Engineer: The target is a DUF960 domain-containing protein from Peptostreptococcaceae.

Target sequence: MFTNERYLTREVADQVPISIQILMWDLVEKLEEKDYLQIFELTPKESGIVEIVHKQENPETTSKYKIKNTEIKNKMKLYIIDNGEYSTLMFSHEF

Starting nanobody, numbered sequentially along the chain: QVQLQESGGGLVQAGGSLRLSCKASGIISKHSVMTWYRQAPGKERELVALILRKGHPFTVDSVKGRFTISRDNVQNTVYLEMNNLKPEDTAVYYCNAYDLPSGEDYWGQGTQVTVSS

Here is the predicted structure of the unmutated complex.
Amino acid sequence: MFTNERYLTREVADQVPISIQILMWDLVEKLEEKDYLQIFELTPKESGIVEIVHKQENPETTSKYKIKNTEIKNKMKLYIIDNGEYSTLMFSHEF
Amino acid sequence: QVQLQESGGGLVQAGGSLRLSCKASGIISKHSVMTWYRQAPGKERELVALILRKGHPFTVDSVKGRFTISRDNVQNTVYLEMNNLKPEDTAVYYCNAYDLPSGEDYWGQGTQVTVSS
Repeated sequence: MFTNERYLTREVADQVPISIQILMWDLVEKLEEKDYLQIFELTPKESGIVEIVHKQENPETTSKYKIKNTEIKNKMKLYIIDNGEYSTLMFSHEF
Repeated sequence: QVQLQESGGGLVQAGGSLRLSCKASGIISKHSVMTWYRQAPGKERELVALILRKGHPFTVDSVKGRFTISRDNVQNTVYLEMNNLKPEDTAVYYCNAYDLPSGEDYWGQGTQVTVSS
């Protein structure tokens, strides 16, 4: 899973820093067992820190990371979805 | 320190094809992301596609099936193959090199693509 062609939505391209996009894809690649739906919650914290919560349901996993970033101003919920033909990074509301 | 030079733009009829090239000079790190952006008149610059040195290409879904980004690491060149062009693809296309560790980026001067109906 997640070895097929990769796409991103226009909204993601416009709003999510490239470094954070690449990080999210890298986090998916590091999982040993992968669900088709990868869930990311980005929460800006004080002092230019962003908390990233990476979840999947089957097998159920949750990982938390903190990174330095001042570009993310608002909480974001994103999905990376493999539909069997291609994978897409999108906002959860675009699903 | 890194210089990018785009070429391959021009005037083409709708349904036609163009291949853009971006030749990089100078030292590009193995962690650099090469990106194509475009900017239509009166609009903000928007990402079209990106490619990692060793990784998969990534494409914005609105040009899925029409645009393909590729990279030749021997020639230090990034390509954007554009097929089935539409008038809404008319823009200046810019190449960008983004260095993931430092957060620095470098821009080319742009190449004009004009798609007539």

All structures and outcomes here are computed predictions, not laboratory measurements.

What happens in the first trial, with Phe58Glu and Thr59Tyr in the binder's CDR2?

Analyst: The pair is computed to be strongly unfavorable. Originally, Phe58 rests against target Arg6, Ile22 and Trp25, while Thr59 lies against target Tyr7 and forms backbone hydrogen bonds with Arg6 and Leu8. The variant cannot be placed reliably. A charge beside nonpolar residues may be costly, but either replacement could be responsible. The starting design stays.

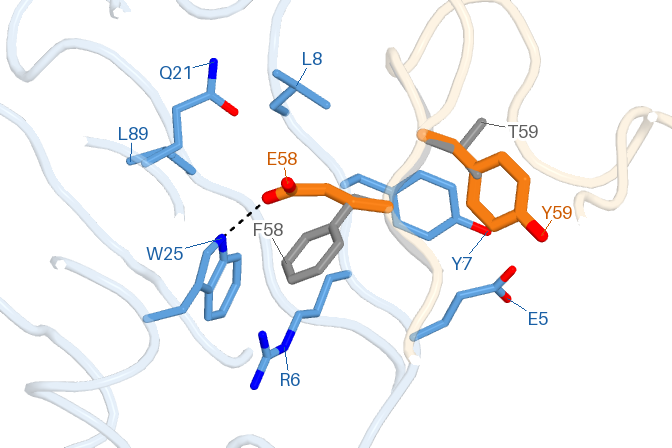
Phe58Glu and Thr59Tyr are shown with old side chains in gray, new ones in orange and target residues, including Arg6, Tyr7, Leu8 and Trp25, in blue. Dashes in these pictures mark polar contacts in a single prediction; the discussion ignores those that don't recur across predictions.

Engineer: What about Thr35Asp in CDR1?

Analyst: Predicted affinity decreases sharply, and the replacement is dropped. Thr35 only grazes target Ile18, yet with aspartate no dependable binding mode emerges. A carboxylate probably sits poorly beside that hydrophobic side chain.

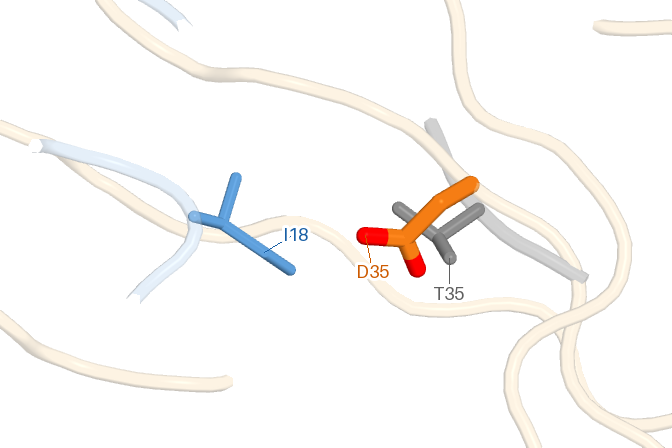
Thr35Asp is shown beside target Ile18.

Engineer: And Thr59Asp on its own?

Analyst: It is strongly disfavored by the calculation, so Thr59 stays. The backbone pairing with target Arg6 and Leu8 gives way to an uncertain placement. Threonine suits an extended strand much better than aspartate does, so it may help hold the backbone in shape for pairing.

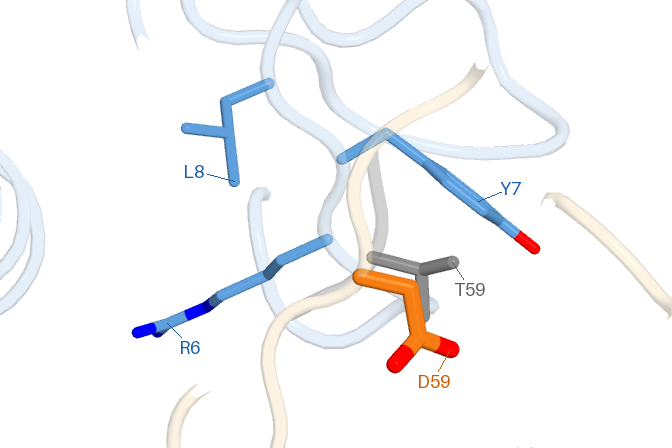
Thr59Asp appears with target Arg6, Tyr7 and Leu8.

Engineer: How does Pro57Lys in CDR2 fare?

Analyst: It is predicted to be helpful and gives the best design so far. Both residues merely brush target Arg6. Elsewhere, binder His56 gains a hydrogen bond to target Glu29, and target Ile22 meets binder Val33 instead of Phe58. Replacing the rigid proline with lysine may let the loop settle differently.

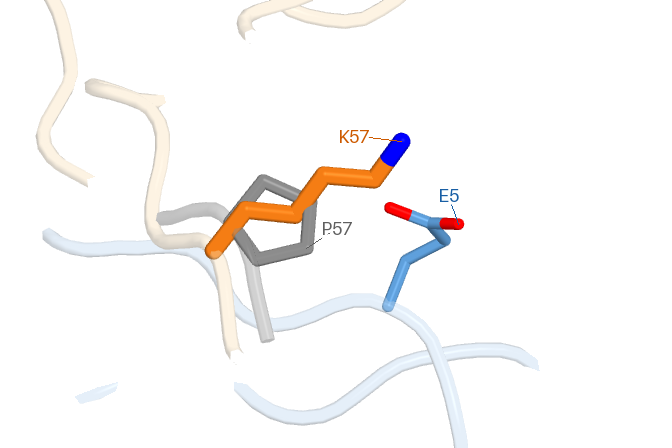
Pro57Lys is shown with target Glu5.

Engineer: What does Lys57Val do at that same position?

Analyst: It is computed to be very unfavorable, so lysine is kept. Lys57 has only a glancing contact with target Arg6, but the valine variant has no reliable placement. The contacts don't explain this, though the position may influence loop shape.

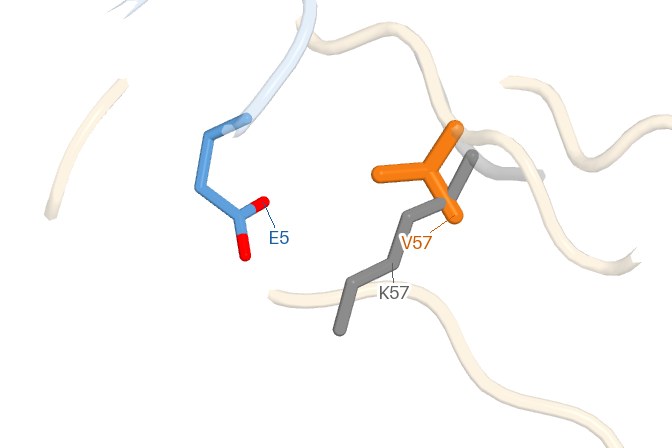
Lys57Val is overlaid on the earlier design's pose, with target Glu5.

Engineer: What comes of Leu52Thr and His56Arg, both in CDR2?

Analyst: Predicted affinity increases, and both are carried forward. Where histidine hydrogen-bonds to target Glu29, arginine forms salt bridges with Asp26 and Glu29, despite the nearby positive charge of target Arg6. The smaller Thr52 gives up most of leucine's contact with target Ile22, which also loses binder Val33 and Leu100 but regains Phe58. The salt bridges are a plausible benefit, although this trial doesn't separate the replacements.

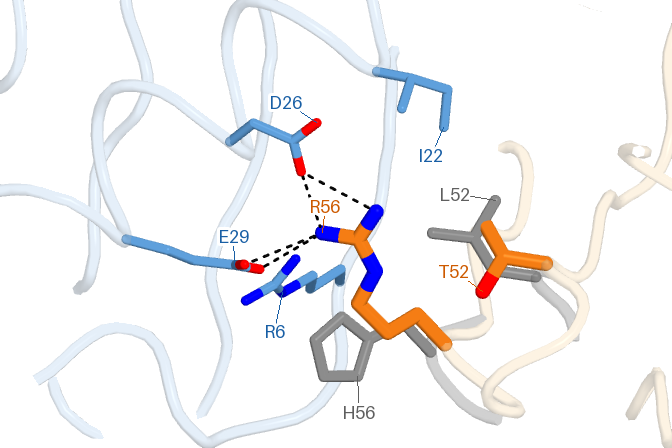
His56Arg and Leu52Thr appear with target Arg6, Ile22, Asp26 and Glu29.

Engineer: And Leu50Trp with Thr59Glu, also in CDR2?

Analyst: That pair is predicted to be very harmful and is set aside. Leu50 normally sits against target Ile18, and Thr59 pairs with the target strand, but the variant's position is uncertain. Tryptophan may be too bulky, or glutamate may suit position 59 as poorly as aspartate.

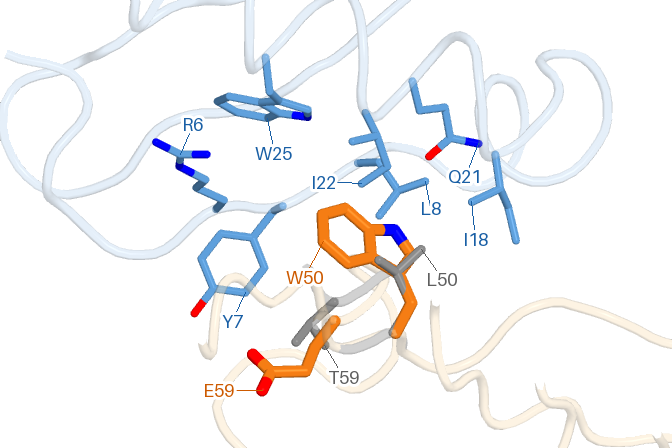
Leu50Trp and Thr59Glu are overlaid on the earlier design's pose, with target residues including Tyr7, Leu8, Ile18 and Trp25.

Engineer: What about Thr35Arg together with Leu50Asp?

Analyst: The calculation strongly disfavors them, and neither is kept. Both original residues reach target Ile18, Thr35 only lightly, whereas neither new one holds a consistent contact. Binder framework residues Glu46 and Leu47 also lose, respectively, packing and a backbone hydrogen bond with target Arg10. Charged groups seem ill suited to the surface around Ile18.

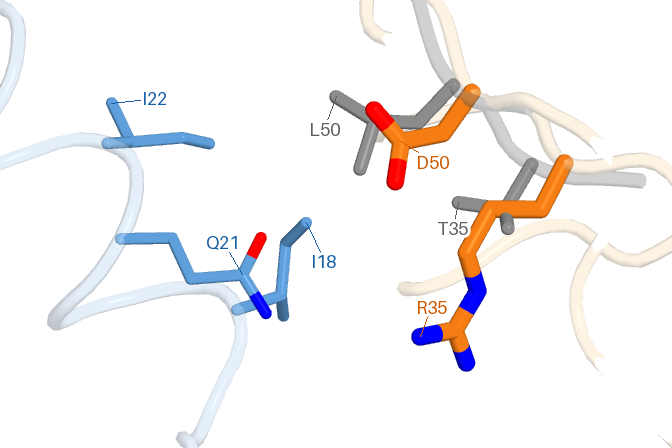
Leu50Asp and Thr35Arg are shown with target Ile18, Gln21 and Ile22.

Engineer: How does Thr52Tyr compare with the best design so far?

Analyst: Predicted affinity decreases greatly, so Thr52 stays. Threonine hardly reaches target Ile22, while tyrosine lies against it and hydrogen-bonds to target Asp26. These contacts don't account for the loss, which shows that added interactions need not improve a design.

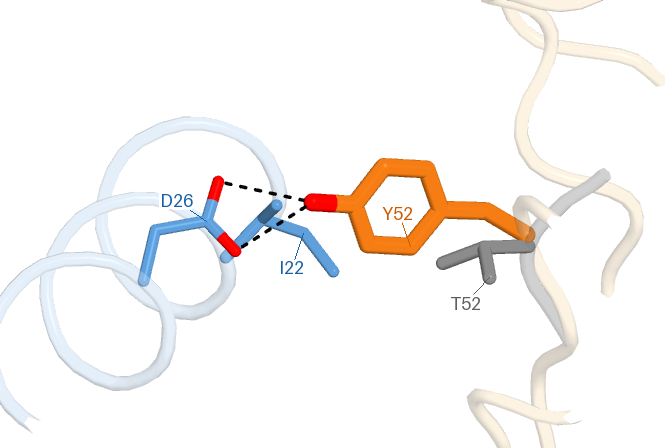
Thr52Tyr appears beside target Ile22 and Asp26.

Engineer: What is the effect of Arg56Lys?

Analyst: It is predicted to be harmless but brings no clear gain, so arginine remains. Lysine keeps the salt bridge to target Glu29 and loses the one to Asp26, while binder Leu100 gains contact with target Ile22. A positive charge reaching Glu29 may be enough here.

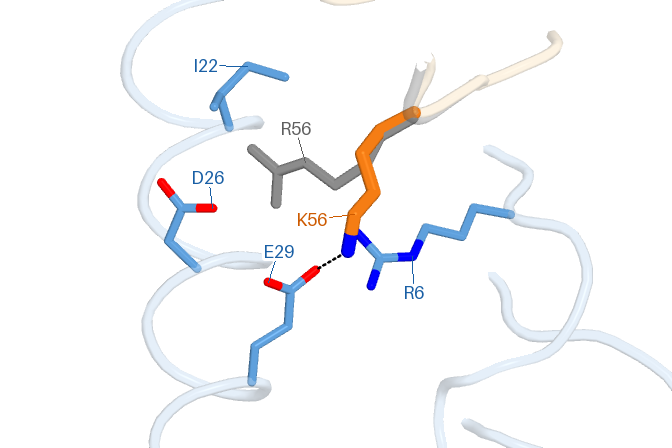
Arg56Lys is shown with target Arg6, Ile22, Asp26 and Glu29.

Engineer: And Phe58Trp combined with Leu100Phe in CDR3?

Analyst: Predicted affinity is essentially unchanged, and neither is adopted. Tryptophan keeps phenylalanine's partners, adds target Leu8 and hydrogen-bonds to target Gln21. Phe100 extends leucine's contact with target Ser19 to Ile22, while binder Val60 loses target Leu8. The larger rings appear to fit together without a net benefit.

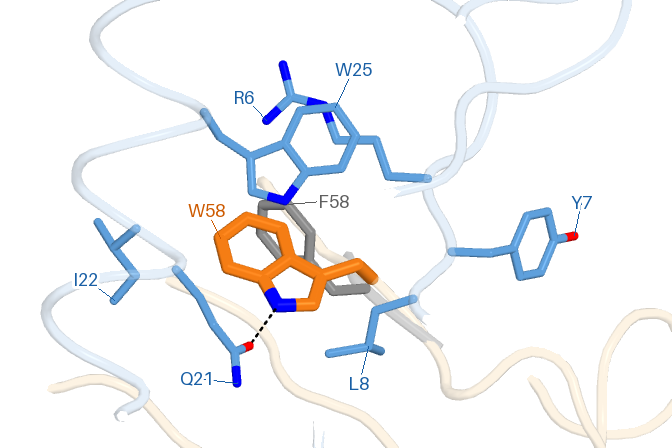
Phe58Trp appears among target Arg6, Tyr7, Leu8, Gln21, Ile22 and Trp25.

Engineer: What does Val33Phe in CDR1 do?

Analyst: It is computed to be highly unfavorable, so valine is retained. Phenylalanine turns a light touch on target Ile18 into fuller contact, which doesn't explain the outcome. The ring might crowd neighboring binder residues.

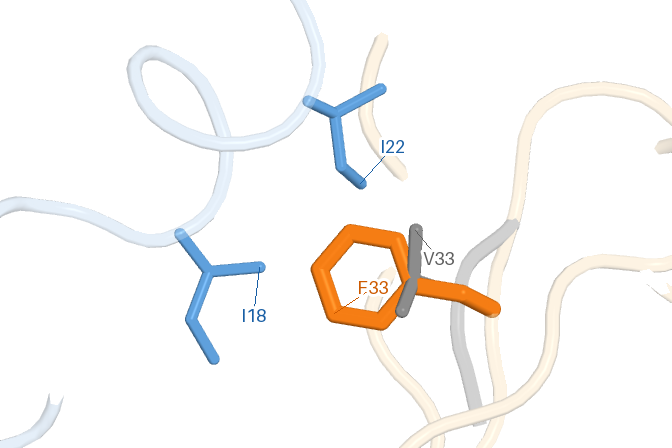
Val33Phe is shown with target Ile18 and Ile22.

Engineer: How about Thr59Phe with Leu100Tyr?

Analyst: The combination is predicted to be very harmful and is dropped. Phe59 keeps the backbone pairing, and Tyr100 reaches target Ile22 as well as Ser19. However, binder Glu46 loses its packing against target Arg10, Leu47 its hydrogen bond to that residue, and Phe58 its contact with target Ile22. The binder may be shifting, though neither replacement can be singled out.

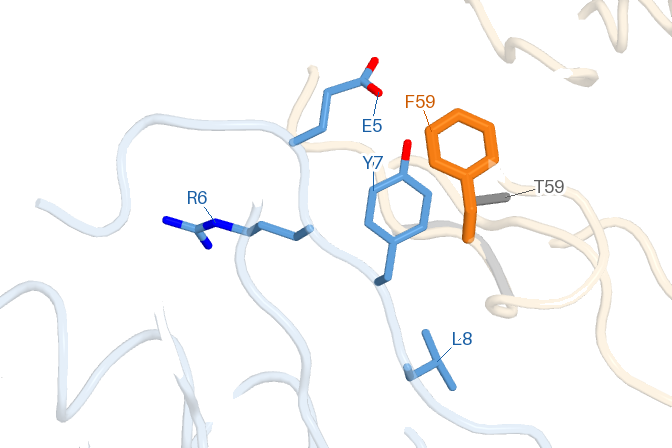
Thr59Phe appears with target Glu5, Arg6, Tyr7 and Leu8.

Engineer: What happens with Arg56Lys and Lys57Gly together?

Analyst: Predicted affinity decreases steeply, leaving the best design so far unchanged. Binder position 56 loses its salt bridges to target Asp26 and Glu29, while position 57 still just skims target Arg6. Since Arg56Lys alone is tolerated, suspicion falls on glycine, whose flexibility may keep the neighboring charge from staying in place.

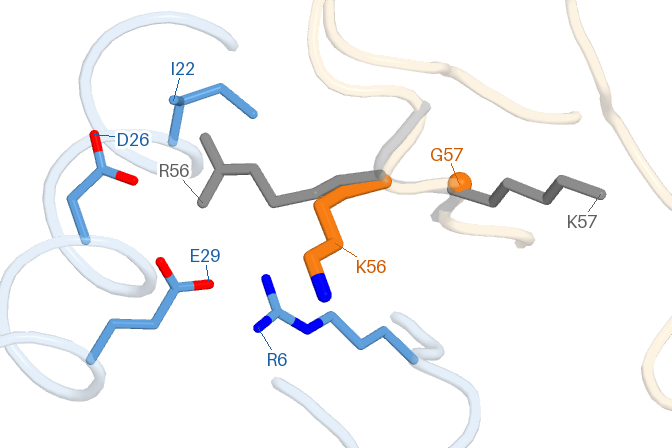
Arg56Lys and Lys57Gly are shown with target Arg6, Ile22, Asp26 and Glu29.

Engineer: And Leu50Ala with Phe58Met?

Analyst: They are computed to be about neutral and are not carried forward. Methionine meets the same target residues as phenylalanine: Arg6, Ile22 and Trp25. Alanine largely withdraws from target Ile18, but binder Tyr98 now reaches it and Val33 reaches target Ile22, perhaps compensating.

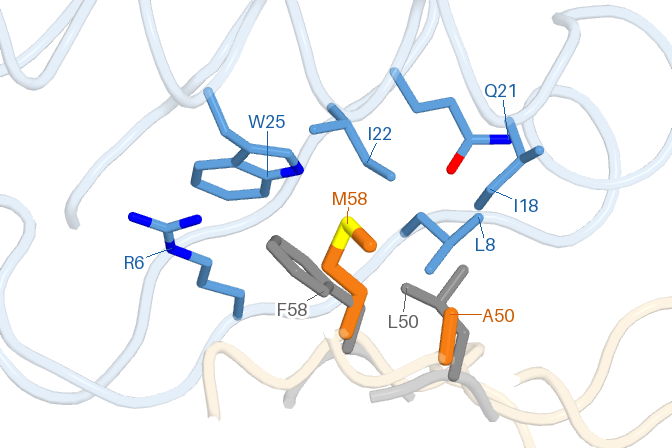
Phe58Met and Leu50Ala appear with target residues including Arg6, Ile18, Ile22 and Trp25.

Engineer: What about Phe58Val alone?

Analyst: It is favored by the calculation and becomes part of the best design so far. Valine keeps target Arg6 and Trp25 and trades Ile22 for Tyr7 and Leu8. Binder Leu47 gains target Ile18, although Arg56 loses its bridge to target Asp26. A compact, strand-favoring hydrophobic residue may fit more closely against the target strand.

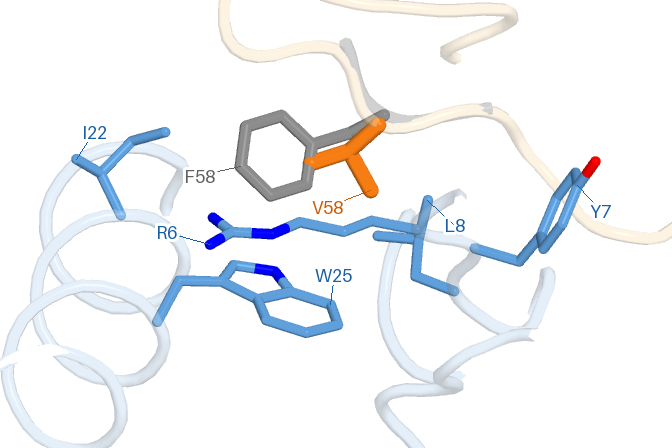
Phe58Val is shown with target Arg6, Tyr7, Leu8, Ile22 and Trp25.

Engineer: How does Val58Asn fare?

Analyst: It is computed to be unfavorable, so valine stays. Asparagine retains target Arg6 but loses Tyr7, Leu8 and Trp25. The two side chains are similar in size, which suggests that nonpolar character and shape matter here.

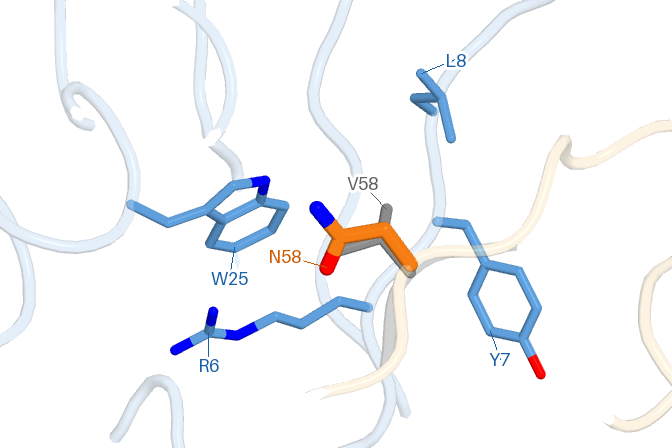
Val58Asn appears with target Arg6, Tyr7, Leu8 and Trp25.

Engineer: What comes of Thr52Leu and Lys54Asp in CDR2?

Analyst: Predicted affinity increases, and both are kept. The restored leucine rests on target Ile22, which threonine scarcely reaches. Binder Val33 gains contact with target Ile18, and Arg56 recovers its bridge to target Asp26. Neither residue at position 54 contacts the target consistently. Fuller packing could explain the gain, but an indirect effect of the charge reversal cannot be excluded.

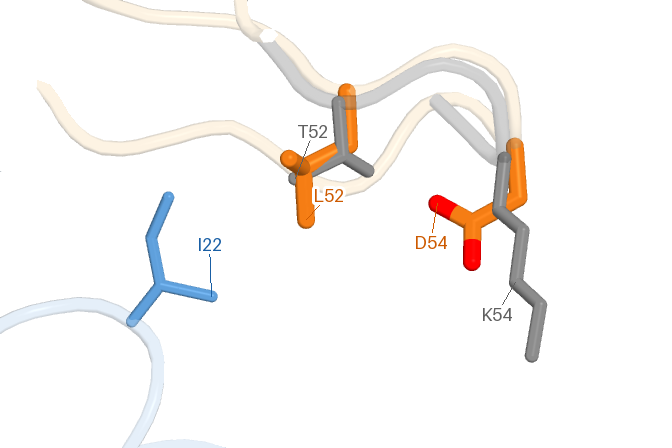
Thr52Leu and Lys54Asp are shown with target Ile22.

Engineer: Which design is best overall?

Analyst: It carries Lys54Asp, His56Arg, Pro57Lys and Phe58Val, with position 52 back to leucine. The calculation strongly favors it over the starting design and models its interface with confidence.

Its sequence is: QVQLQESGGGLVQAGGSLRLSCKASGIISKHSVMTWYRQAPGKERELVALILRDGRKVTVDSVKGRFTISRDNVQNTVYLEMNNLKPEDTAVYYCNAYDLPSGEDYWGQGTQVTVSS

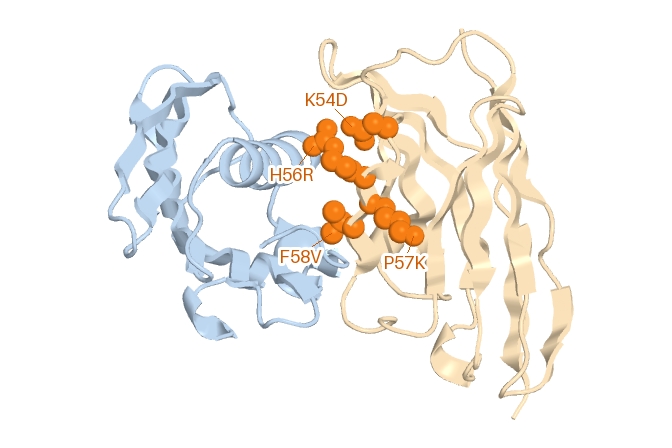
The whole final complex is shown with the target in pale blue, the binder in pale orange and side chains that differ from the start as orange spheres.

Engineer: What does this target want from a binder?

Analyst: The predictions favor backbone pairing between binder Thr59 and Asp61 and the target strand from Arg6 to Leu8. Every variant replacing Thr59 fares much worse, though only aspartate appears alone. Beside it, position 58 does best with a compact hydrophobic residue, valine, against that strand and target Trp25.

They also favor a positive side chain at binder position 56, facing target Glu29 and Asp26, with lysine at 57 rather than proline, valine or, apparently, glycine. Nonpolar binder residues Val33, Leu47, Leu52 and Leu100 cover the target helix around Ile18 and Ile22, and Leu52 is favored in combination with Asp54. The framework contributes too, with Glu46 and Leu47 holding target Arg10, and Lys64 meeting target Tyr7 and Tyr86.

The predictions argue against charges facing target Ile18, polar residues at binder position 58, phenylalanine at 33 and tyrosine at 52, even though those rings add contacts.